The binder covers a patch of holo-[acyl-carrier-protein] synthase, from a candidate division Zixibacteria bacterium, where β-strands lie beside a short helix. Leucines, prolines and glutamines make up much of this surface, with a few charged residues among them.

The target sequence is: MYGWERHLIRSIGLDIVEISRIRQDISQFGDRFVRRILGEKERSIYDRHQNKETFLAGRFAAKEAVIKGLNPFLQERPSLNVIQIINDSSGAPKLTLPPDIQQRLGSAVCLLSLTHERNYAAAVAIFAEEK

The starting nanobody is: EVQLVESGGGLVQAGGSLRLSCAASGFTIGDNNMYWYRQAPGKEREWVAAIESDGDTYYADSVKGRFTISRDNSKNTVYLQMNSLKPEDTAVYYCNVFLSGPGVVMRNYWGQGTQVTVSS

A model of the two together, with the target as the first chain:
């Protein structure tokens, strides 16, 4: 009803990650691993988060899904840490893309959903255009 | 309804200055990253400047030191101060936001653009 009939799907990105794998990588590589995934502004949020591994797993899955969905709009794949996801004042996640990538979306919209359970984080990104 | 309305463009001699304005409605500019882009005839649109929600500013190399992006949150307006203008700055300048809506739906909104022409 809310514009479903008005959009044509251009691409879908999906990713799932095992939280224990993220935990192991944090334990083994520390800050280097975190910096590969998070940009500087996201890092301050991560540092204060009570469940760091779940936070990082969610962001990893979300950014991987976004990058996969961006494929038709890209010339080369961006690093994870240049894709920023920071919650706004209402608590909703806000996606920030490099400006050259952002403008290539044109009129396309991005829908992003992410979830996690005890063992996994998963995300889907859908890029669609209005008819 | 989201709207962005640019103004302040015009004809100016090389070395001169212009200040562009972008009046926004339907969302709060202070909660969002705001951008200026430009498009010269026959060229692809290119990014010029950004002001992020936290107030950090960023510039394309071609304009760094000459252009300043700023905002007035009380007027819901973004500005681009353009100094030391060169003929290669001639373009239509566009204000832009990549805005999140309900359900994490994100999309670009563009203004209609304002023409800047720099004569030598």
């Amino acid at each position: 009803m809310y514009g479903w009939e008005r959009h044509l799907i251009r691409s879908i990105g999906l990713d799932i990650v095992e939280i224990s794998r993220i935990r192991q990588d944090i334990s083994q590589f520390g800050d280097r691993f975190v910096r590969r995934i998070l940009g500087e502004k996201e890092r301050s949020i991560y540092d204060r988060h009570q469940n760091k591994e779940t936070f990082l797993a969610g962001r990893f899955a979300a950014k991987e899904a976004v990058i996969k969905g961006l494929n038709p709009f890209l010339q080369e794949r961006p690093s994870l840490n240049v894709i920023q996801i920071i919650n706004d004042s209402s608590g909703a996640p806000k996606l920030t893309l490099p400006p050259d990538i952002q403008q290539r979306l044109g009129s396309a919209v991005c829908l992003l959903s992410l979830t996690h359970e005890r063992n996994y984080a998963a995300a889907v990104a859908i890029f669609a255009e209005e008819k | 309804e989201v709207q962005l309305v640019e103004s302040g463009g015009g004809l100016v001699q090389a070395g001169g200055s212009l200040r562009l304005s972008c009046a926004a409605s339907g969302f709060t500019i202070g909660d969002n990253n705001m951008y200026w882009y430009r498009q010269a005839p026959g060229k692809e649109r290119e990014w010029v400047a950004a002001i992020e929600s936290d107030g950090d500013t960023y510039y394309a190399d071609s304009v760094k030191g000459r252009f300043t992006i700023s905002r007035d949150n009380s007027k819901n307006t973004v500005y681009l101060q353009m100094n030391s203008l060169k003929p290669e700055d001639t373009a239509v300048y566009y204000c832009n936001v990549f805005l999140s809506g309900p359900g994490v739906v994100m999309r670009n909104y563009w203004g209609q653009g304002t023409q800047v022409t720099v004569s030598s």

Numbering runs sequentially along each chain rather than by an antibody scheme. All structures and binding effects come from a computer model of the interface, and none is measured. Each candidate is built on and compared with the incumbent, the best design so far.

The first candidate mutates phenylalanine 98 to alanine, valine 104 to isoleucine and valine 105 to isoleucine, all in the binder's CDR3 loop, and is predicted to be beneficial. Phe98 lay against target Leu95, Leu97, Gln102 and Leu105, whereas Ala98 hydrogen-bonds through its backbone to target Lys94. Residue 104 moves from target Leu112 to Leu111. Residue 105 leaves Leu111 to nestle among target Pro93, Leu95, Cys110 and Leu112, forming backbone hydrogen bonds with Leu95 and Cys110. The loop seems to settle differently along the strands, though no single mutation can take the credit. All three carry forward.

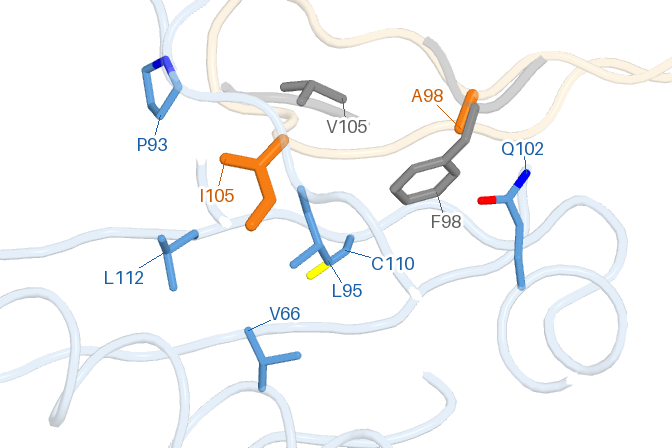
Valine 105 to isoleucine and phenylalanine 98 to alanine, with the old binder overlaid on the new pose, old side chains gray, new ones orange, and target Val66, Pro93, Leu95, Gln102, Cys110 and Leu112 blue. Throughout, dashed lines are the polar contacts of just the one model drawn; only those that persist from model to model count as bonds in the text.

Mutating tyrosine 35 to phenylalanine in CDR1 is computed to be strongly unfavorable. In the incumbent, Tyr35 rests against Pro99 and Gln102 of the target helix. Only a hydroxyl is removed, yet the binder can no longer be placed reliably, leaving no new contacts to explain the loss. Tyrosine stays.

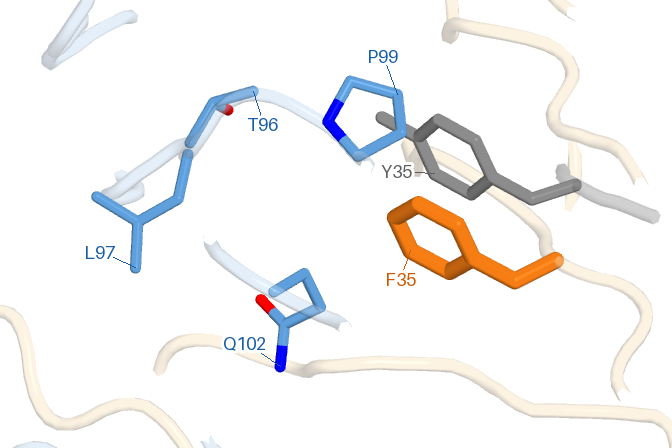
Tyrosine 35 to phenylalanine, beside target Thr96, Leu97, Pro99 and Gln102.

With glutamate 52 to glutamine and aspartate 54 to glutamine in CDR2, predicted affinity is much lower. Both acids form salt bridges with target Lys41, and the neutral pair yields no dependable complex. Amides can hydrogen-bond but cannot balance the lysine's charge, a plausible cause, although the two positions are not tested separately. Both acids are retained.

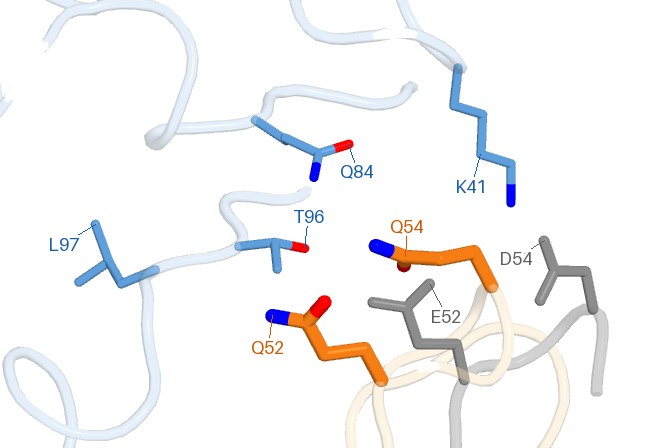
Glutamate 52 to glutamine and aspartate 54 to glutamine, with target Lys41, Gln84, Thr96 and Leu97.

Serine 100 to asparagine, in CDR3, is computed to be favorable. Serine already hydrogen-bonds to target Asp88 and leans on Lys94. Asparagine does both and adds a hydrogen bond to the backbone of target Pro93, while binder Ile104 loses touch with target Leu111. The longer amide probably bridges polar partners that a short hydroxyl cannot span. This candidate becomes the incumbent.

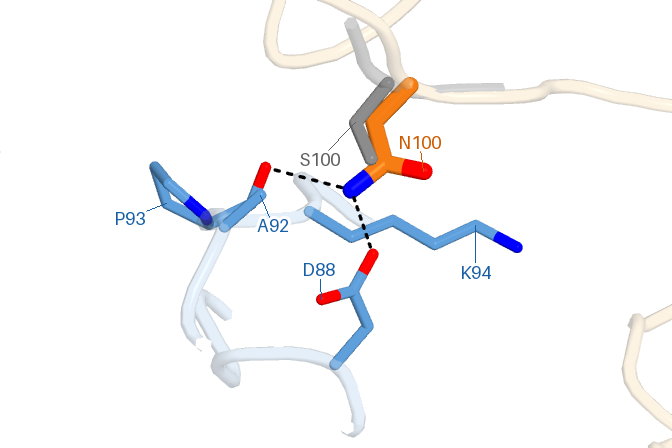
Serine 100 to asparagine, among target Asp88, Ala92, Pro93 and Lys94.

Further along CDR3, methionine 106 to valine is predicted to be strongly deleterious. Methionine reaches target Leu95, Leu97, Gln102 and Leu105, between strand and helix. Valine preserves the backbone bond to target Cys110 but touches only Leu95 of those four, suggesting that it is too short for the space. Nearby contacts also shift, with binder Asn100 losing target Asp88. Methionine remains.

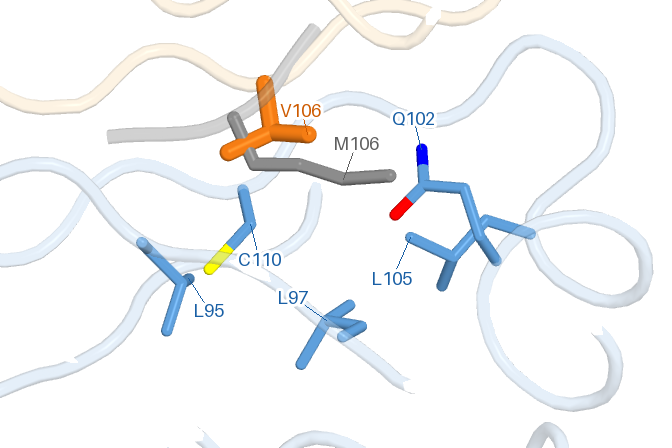
Methionine 106 to valine, with target Leu95, Leu97, Gln102, Leu105 and Cys110.

Tyrosine 35 to lysine gives much lower predicted affinity. A flexible, charged chain replaces the ring on target Pro99 and Gln102, and no trustworthy binding arrangement emerges. Burying a charge beside the proline may be costly. The incumbent stands.

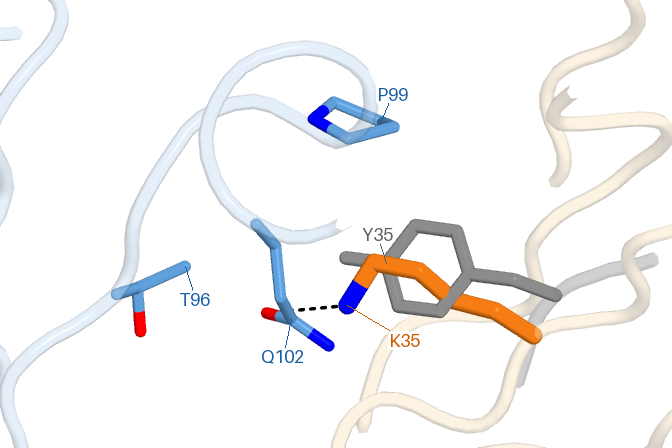
Tyrosine 35 to lysine, near target Thr96, Pro99 and Gln102.

Tyrosine 35 to isoleucine is predicted to be neutral. Isoleucine still meets target Pro99 but gives up Gln102, which gains a hydrogen bond from binder Asn108. Binder Asn100 also adds contacts with target Ala92 and Pro93, and these gains may offset the loss. Neither a ring nor a hydroxyl appears indispensable here, but with no clear advantage the mutation is not adopted.

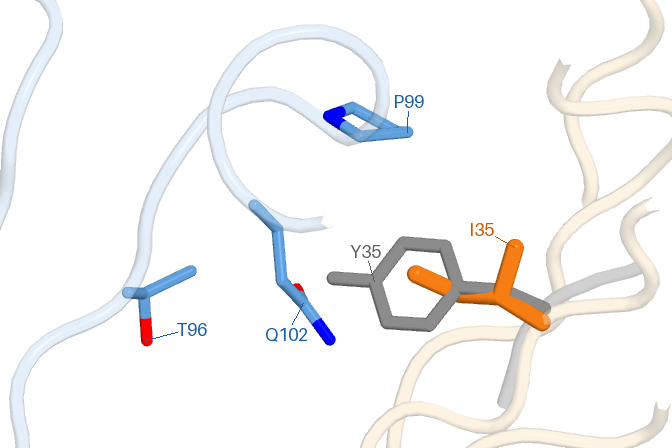
Tyrosine 35 to isoleucine, near target Thr96, Pro99 and Gln102.

A candidate combining asparagine 33 to tyrosine in CDR1 with leucine 99 to tyrosine and arginine 107 to aspartate in CDR3 is computed to be strongly unfavorable. Asn33 and Leu99 only graze target Thr96 and Lys94, respectively, while Arg107 lies on target Val109 and forms a salt bridge with Glu130. The candidate's placement is uncertain. Repulsion from Glu130 or crowding by the new rings could be responsible, and all three mutations are dropped.

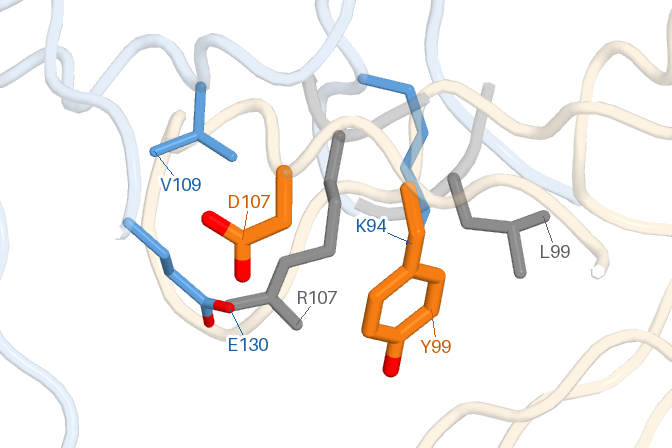
Arginine 107 to aspartate and leucine 99 to tyrosine, with target Lys94, Val109 and Glu130.

For arginine 107 to histidine alone, predicted affinity is lower. Histidine maintains contact with target Val109 but loses the salt bridge to Glu130, as expected of a shorter, mostly uncharged side chain. Neighboring binder Met106 also trades target Leu97 and Gln102 for Cys110. Charge and reach both seem useful, and arginine is kept.

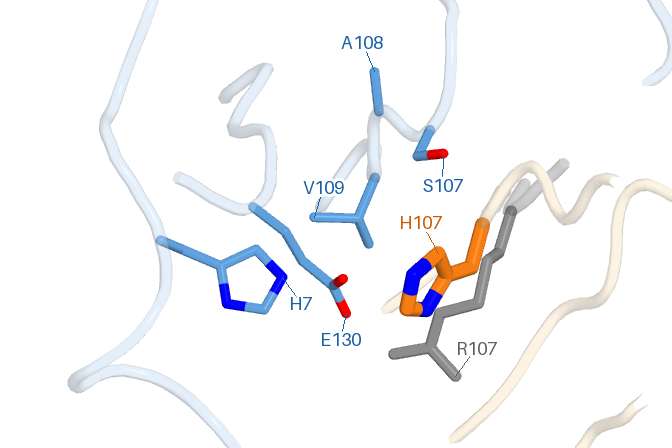
Arginine 107 to histidine, with target His7, Ser107, Ala108, Val109 and Glu130.

Asparagine 100 to tyrosine is predicted to be strongly deleterious. The ring still touches target Lys94, but the hydrogen bonds to Asp88 and Pro93 disappear, along with the one from binder Ala98 to Lys94. The site appears to suit a compact polar group, so the incumbent is unchanged.

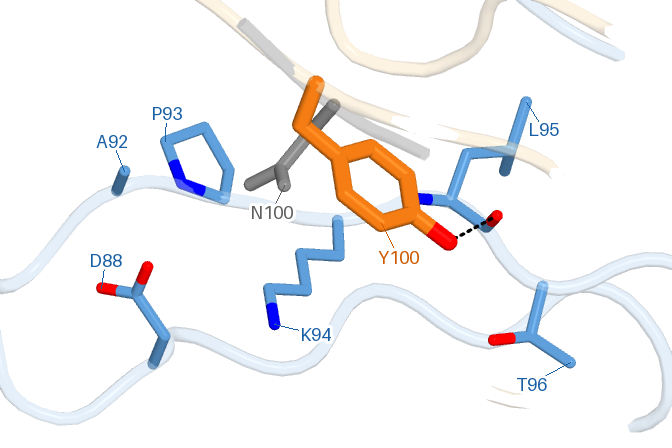
Asparagine 100 to tyrosine, with target Asp88 and Ala92 through Thr96.

Tyrosine 35 to histidine is computed to be highly unfavorable and is discarded. With a smaller, more polar ring in place of the one covering target Pro99 and Gln102, the model cannot settle on a complex. As with phenylalanine, aromatic character alone seems insufficient.

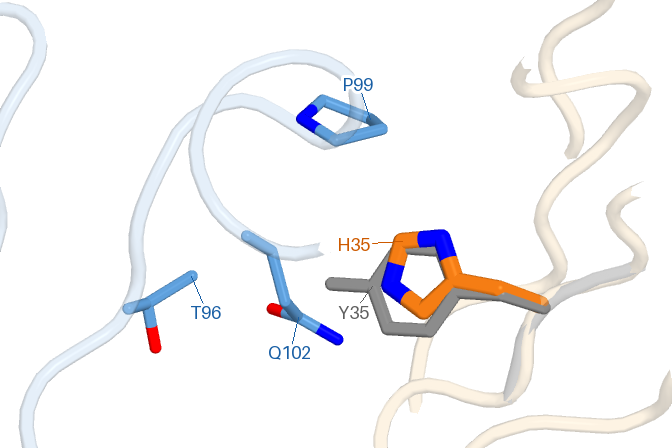
Tyrosine 35 to histidine, overlaid on the incumbent's pose, with target Thr96, Pro99 and Gln102.

Pairing tyrosine 58 to valine in CDR2 with glycine 103 to proline in CDR3 gives higher predicted affinity. Residue 58 has no consistent target contact before or after. Gly103 merely brushes the target strand from Cys110 to Leu112, whereas Pro103 sits against Leu111 and makes a backbone hydrogen bond with Leu112. Binder Pro102 also gains contact with target Ala92. Proline may stiffen the loop in a shape that fits the strand, though its effect is not isolated from the valine's. Both mutations enter the incumbent.

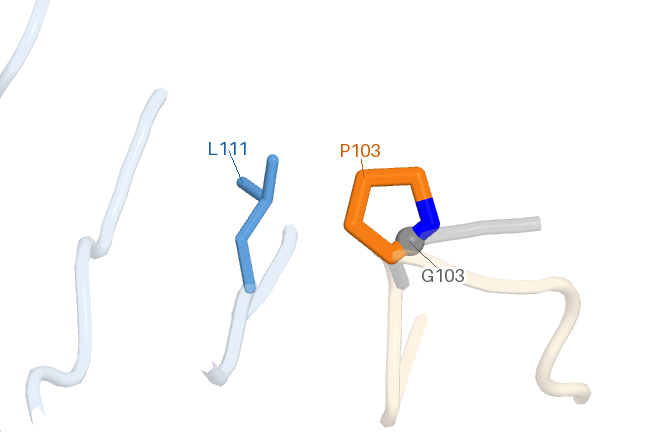
Glycine 103 to proline, beside target Leu111.

Together, tyrosine 35 to phenylalanine, aspartate 54 to leucine and arginine 107 to leucine are predicted to be strongly deleterious. No reliable arrangement is found. Leucines cannot replace the salt bridges to target Lys41 and Glu130, and Phe35 was already unfavorable alone in an earlier incumbent, so several causes are possible. None of the three is kept.

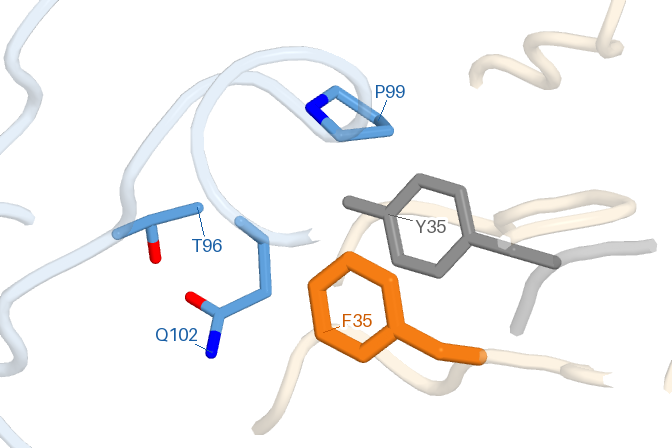
Tyrosine 35 to phenylalanine, near target Thr96, Pro99 and Gln102.

With tyrosine 35 to threonine, aspartate 54 to glutamate and isoleucine 105 to threonine, predicted affinity is much lower. Thr35 retains target Pro99 but not Gln102, and Glu54 preserves the salt bridge to target Lys41. Thr105, however, loses isoleucine's packing and backbone bonds and only skims target Val109 to Leu111, while binder Asn100 loses its bonds to target Asp88 and Pro93. Removing a hydrophobic anchor plausibly unseats the loop, although the other mutations may contribute. The incumbent holds.

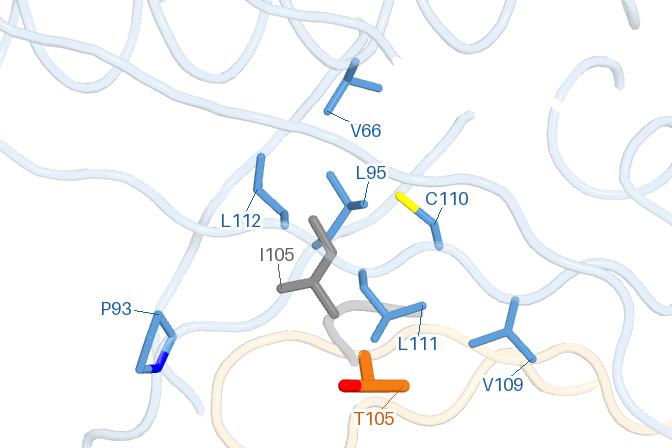
Isoleucine 105 to threonine, with target Val66, Pro93, Leu95 and Val109 through Leu112.

Asparagine 100 to arginine is computed to be strongly unfavorable. A positive charge might seem a good match for target Asp88, but the binder has no well-defined placement. Like tyrosine, arginine may be too large for the space by target Asp88, Pro93 and Lys94. Asparagine stays.

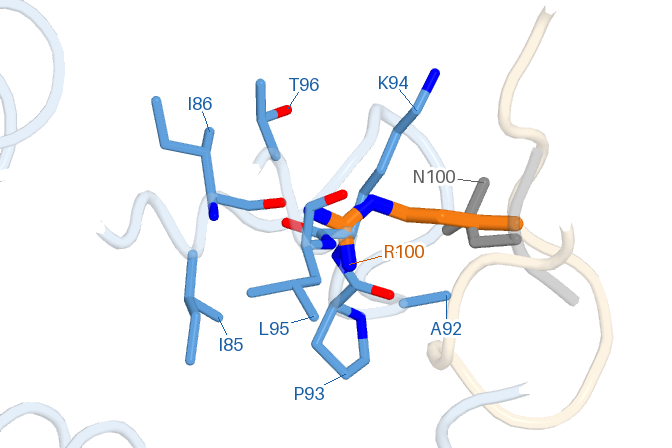
Asparagine 100 to arginine, overlaid on the incumbent's pose, with target Ile85, Ile86 and Ala92 through Thr96.

Proline 103 to alanine with asparagine 108 to aspartate, both in CDR3, is predicted to be highly deleterious. In the incumbent, Pro103 engages target Leu111 and Leu112, and Asn108 hydrogen-bonds to the backbone of target Gln102 and Gly106. The candidate's complex is too uncertain to interpret. Alanine may loosen the loop, and aspartate's side chain cannot donate hydrogen bonds as the amide does, so either could matter. Neither is adopted.

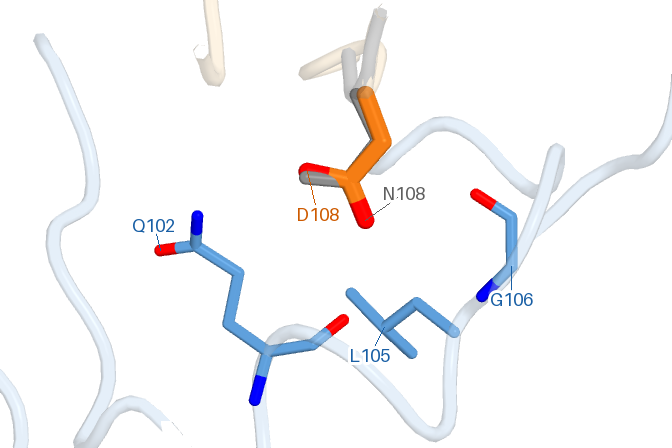
Asparagine 108 to aspartate, overlaid on the incumbent's pose, with target Gln102, Leu105 and Gly106.

The best design overall carries tyrosine 58 to valine, phenylalanine 98 to alanine, serine 100 to asparagine, glycine 103 to proline, valine 104 to isoleucine and valine 105 to isoleucine. Its interface is modelled with confidence, and its predicted affinity is much higher than the starting nanobody's.

Its sequence is: EVQLVESGGGLVQAGGSLRLSCAASGFTIGDNNMYWYRQAPGKEREWVAAIESDGDTVYADSVKGRFTISRDNSKNTVYLQMNSLKPEDTAVYYCNVALNGPPIIMRNYWGQGTQVTVSS

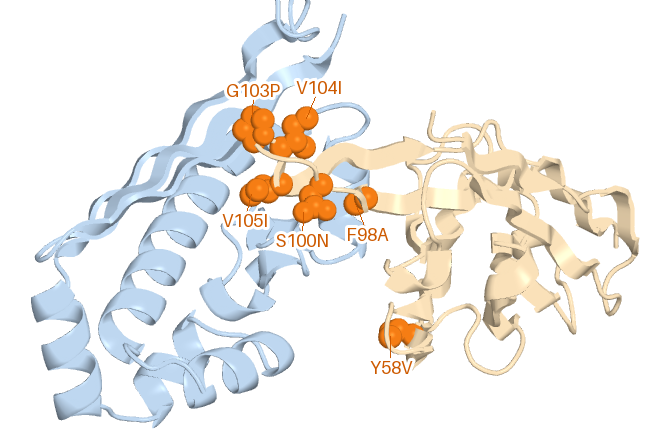
The whole final complex, with the target pale blue, the binder pale orange and side chains that differ from the start as orange spheres.

Against this target, the predictions favor a CDR3 that pairs its backbone with target Leu95, Cys110 and Leu112 and covers the surrounding hydrophobic surface. In the binder, that means proline at 103, a substantial nonpolar side chain at 105 and a long, flexible one at 106. They also favor compact amides at binder positions 100 and 108, acids at 52 and 54 facing target Lys41, and arginine at 107 facing target Glu130. Binder Tyr35 covers the target helix alongside framework residues Tyr37, Trp47 and Trp110, and isoleucine is its only tolerated replacement among those tried. The predictions argue against bulky residues at 100, shortening 106 or removing the paired charges and, less certainly because the mutations came in combination, against a polar residue at 105 or an acid at 108.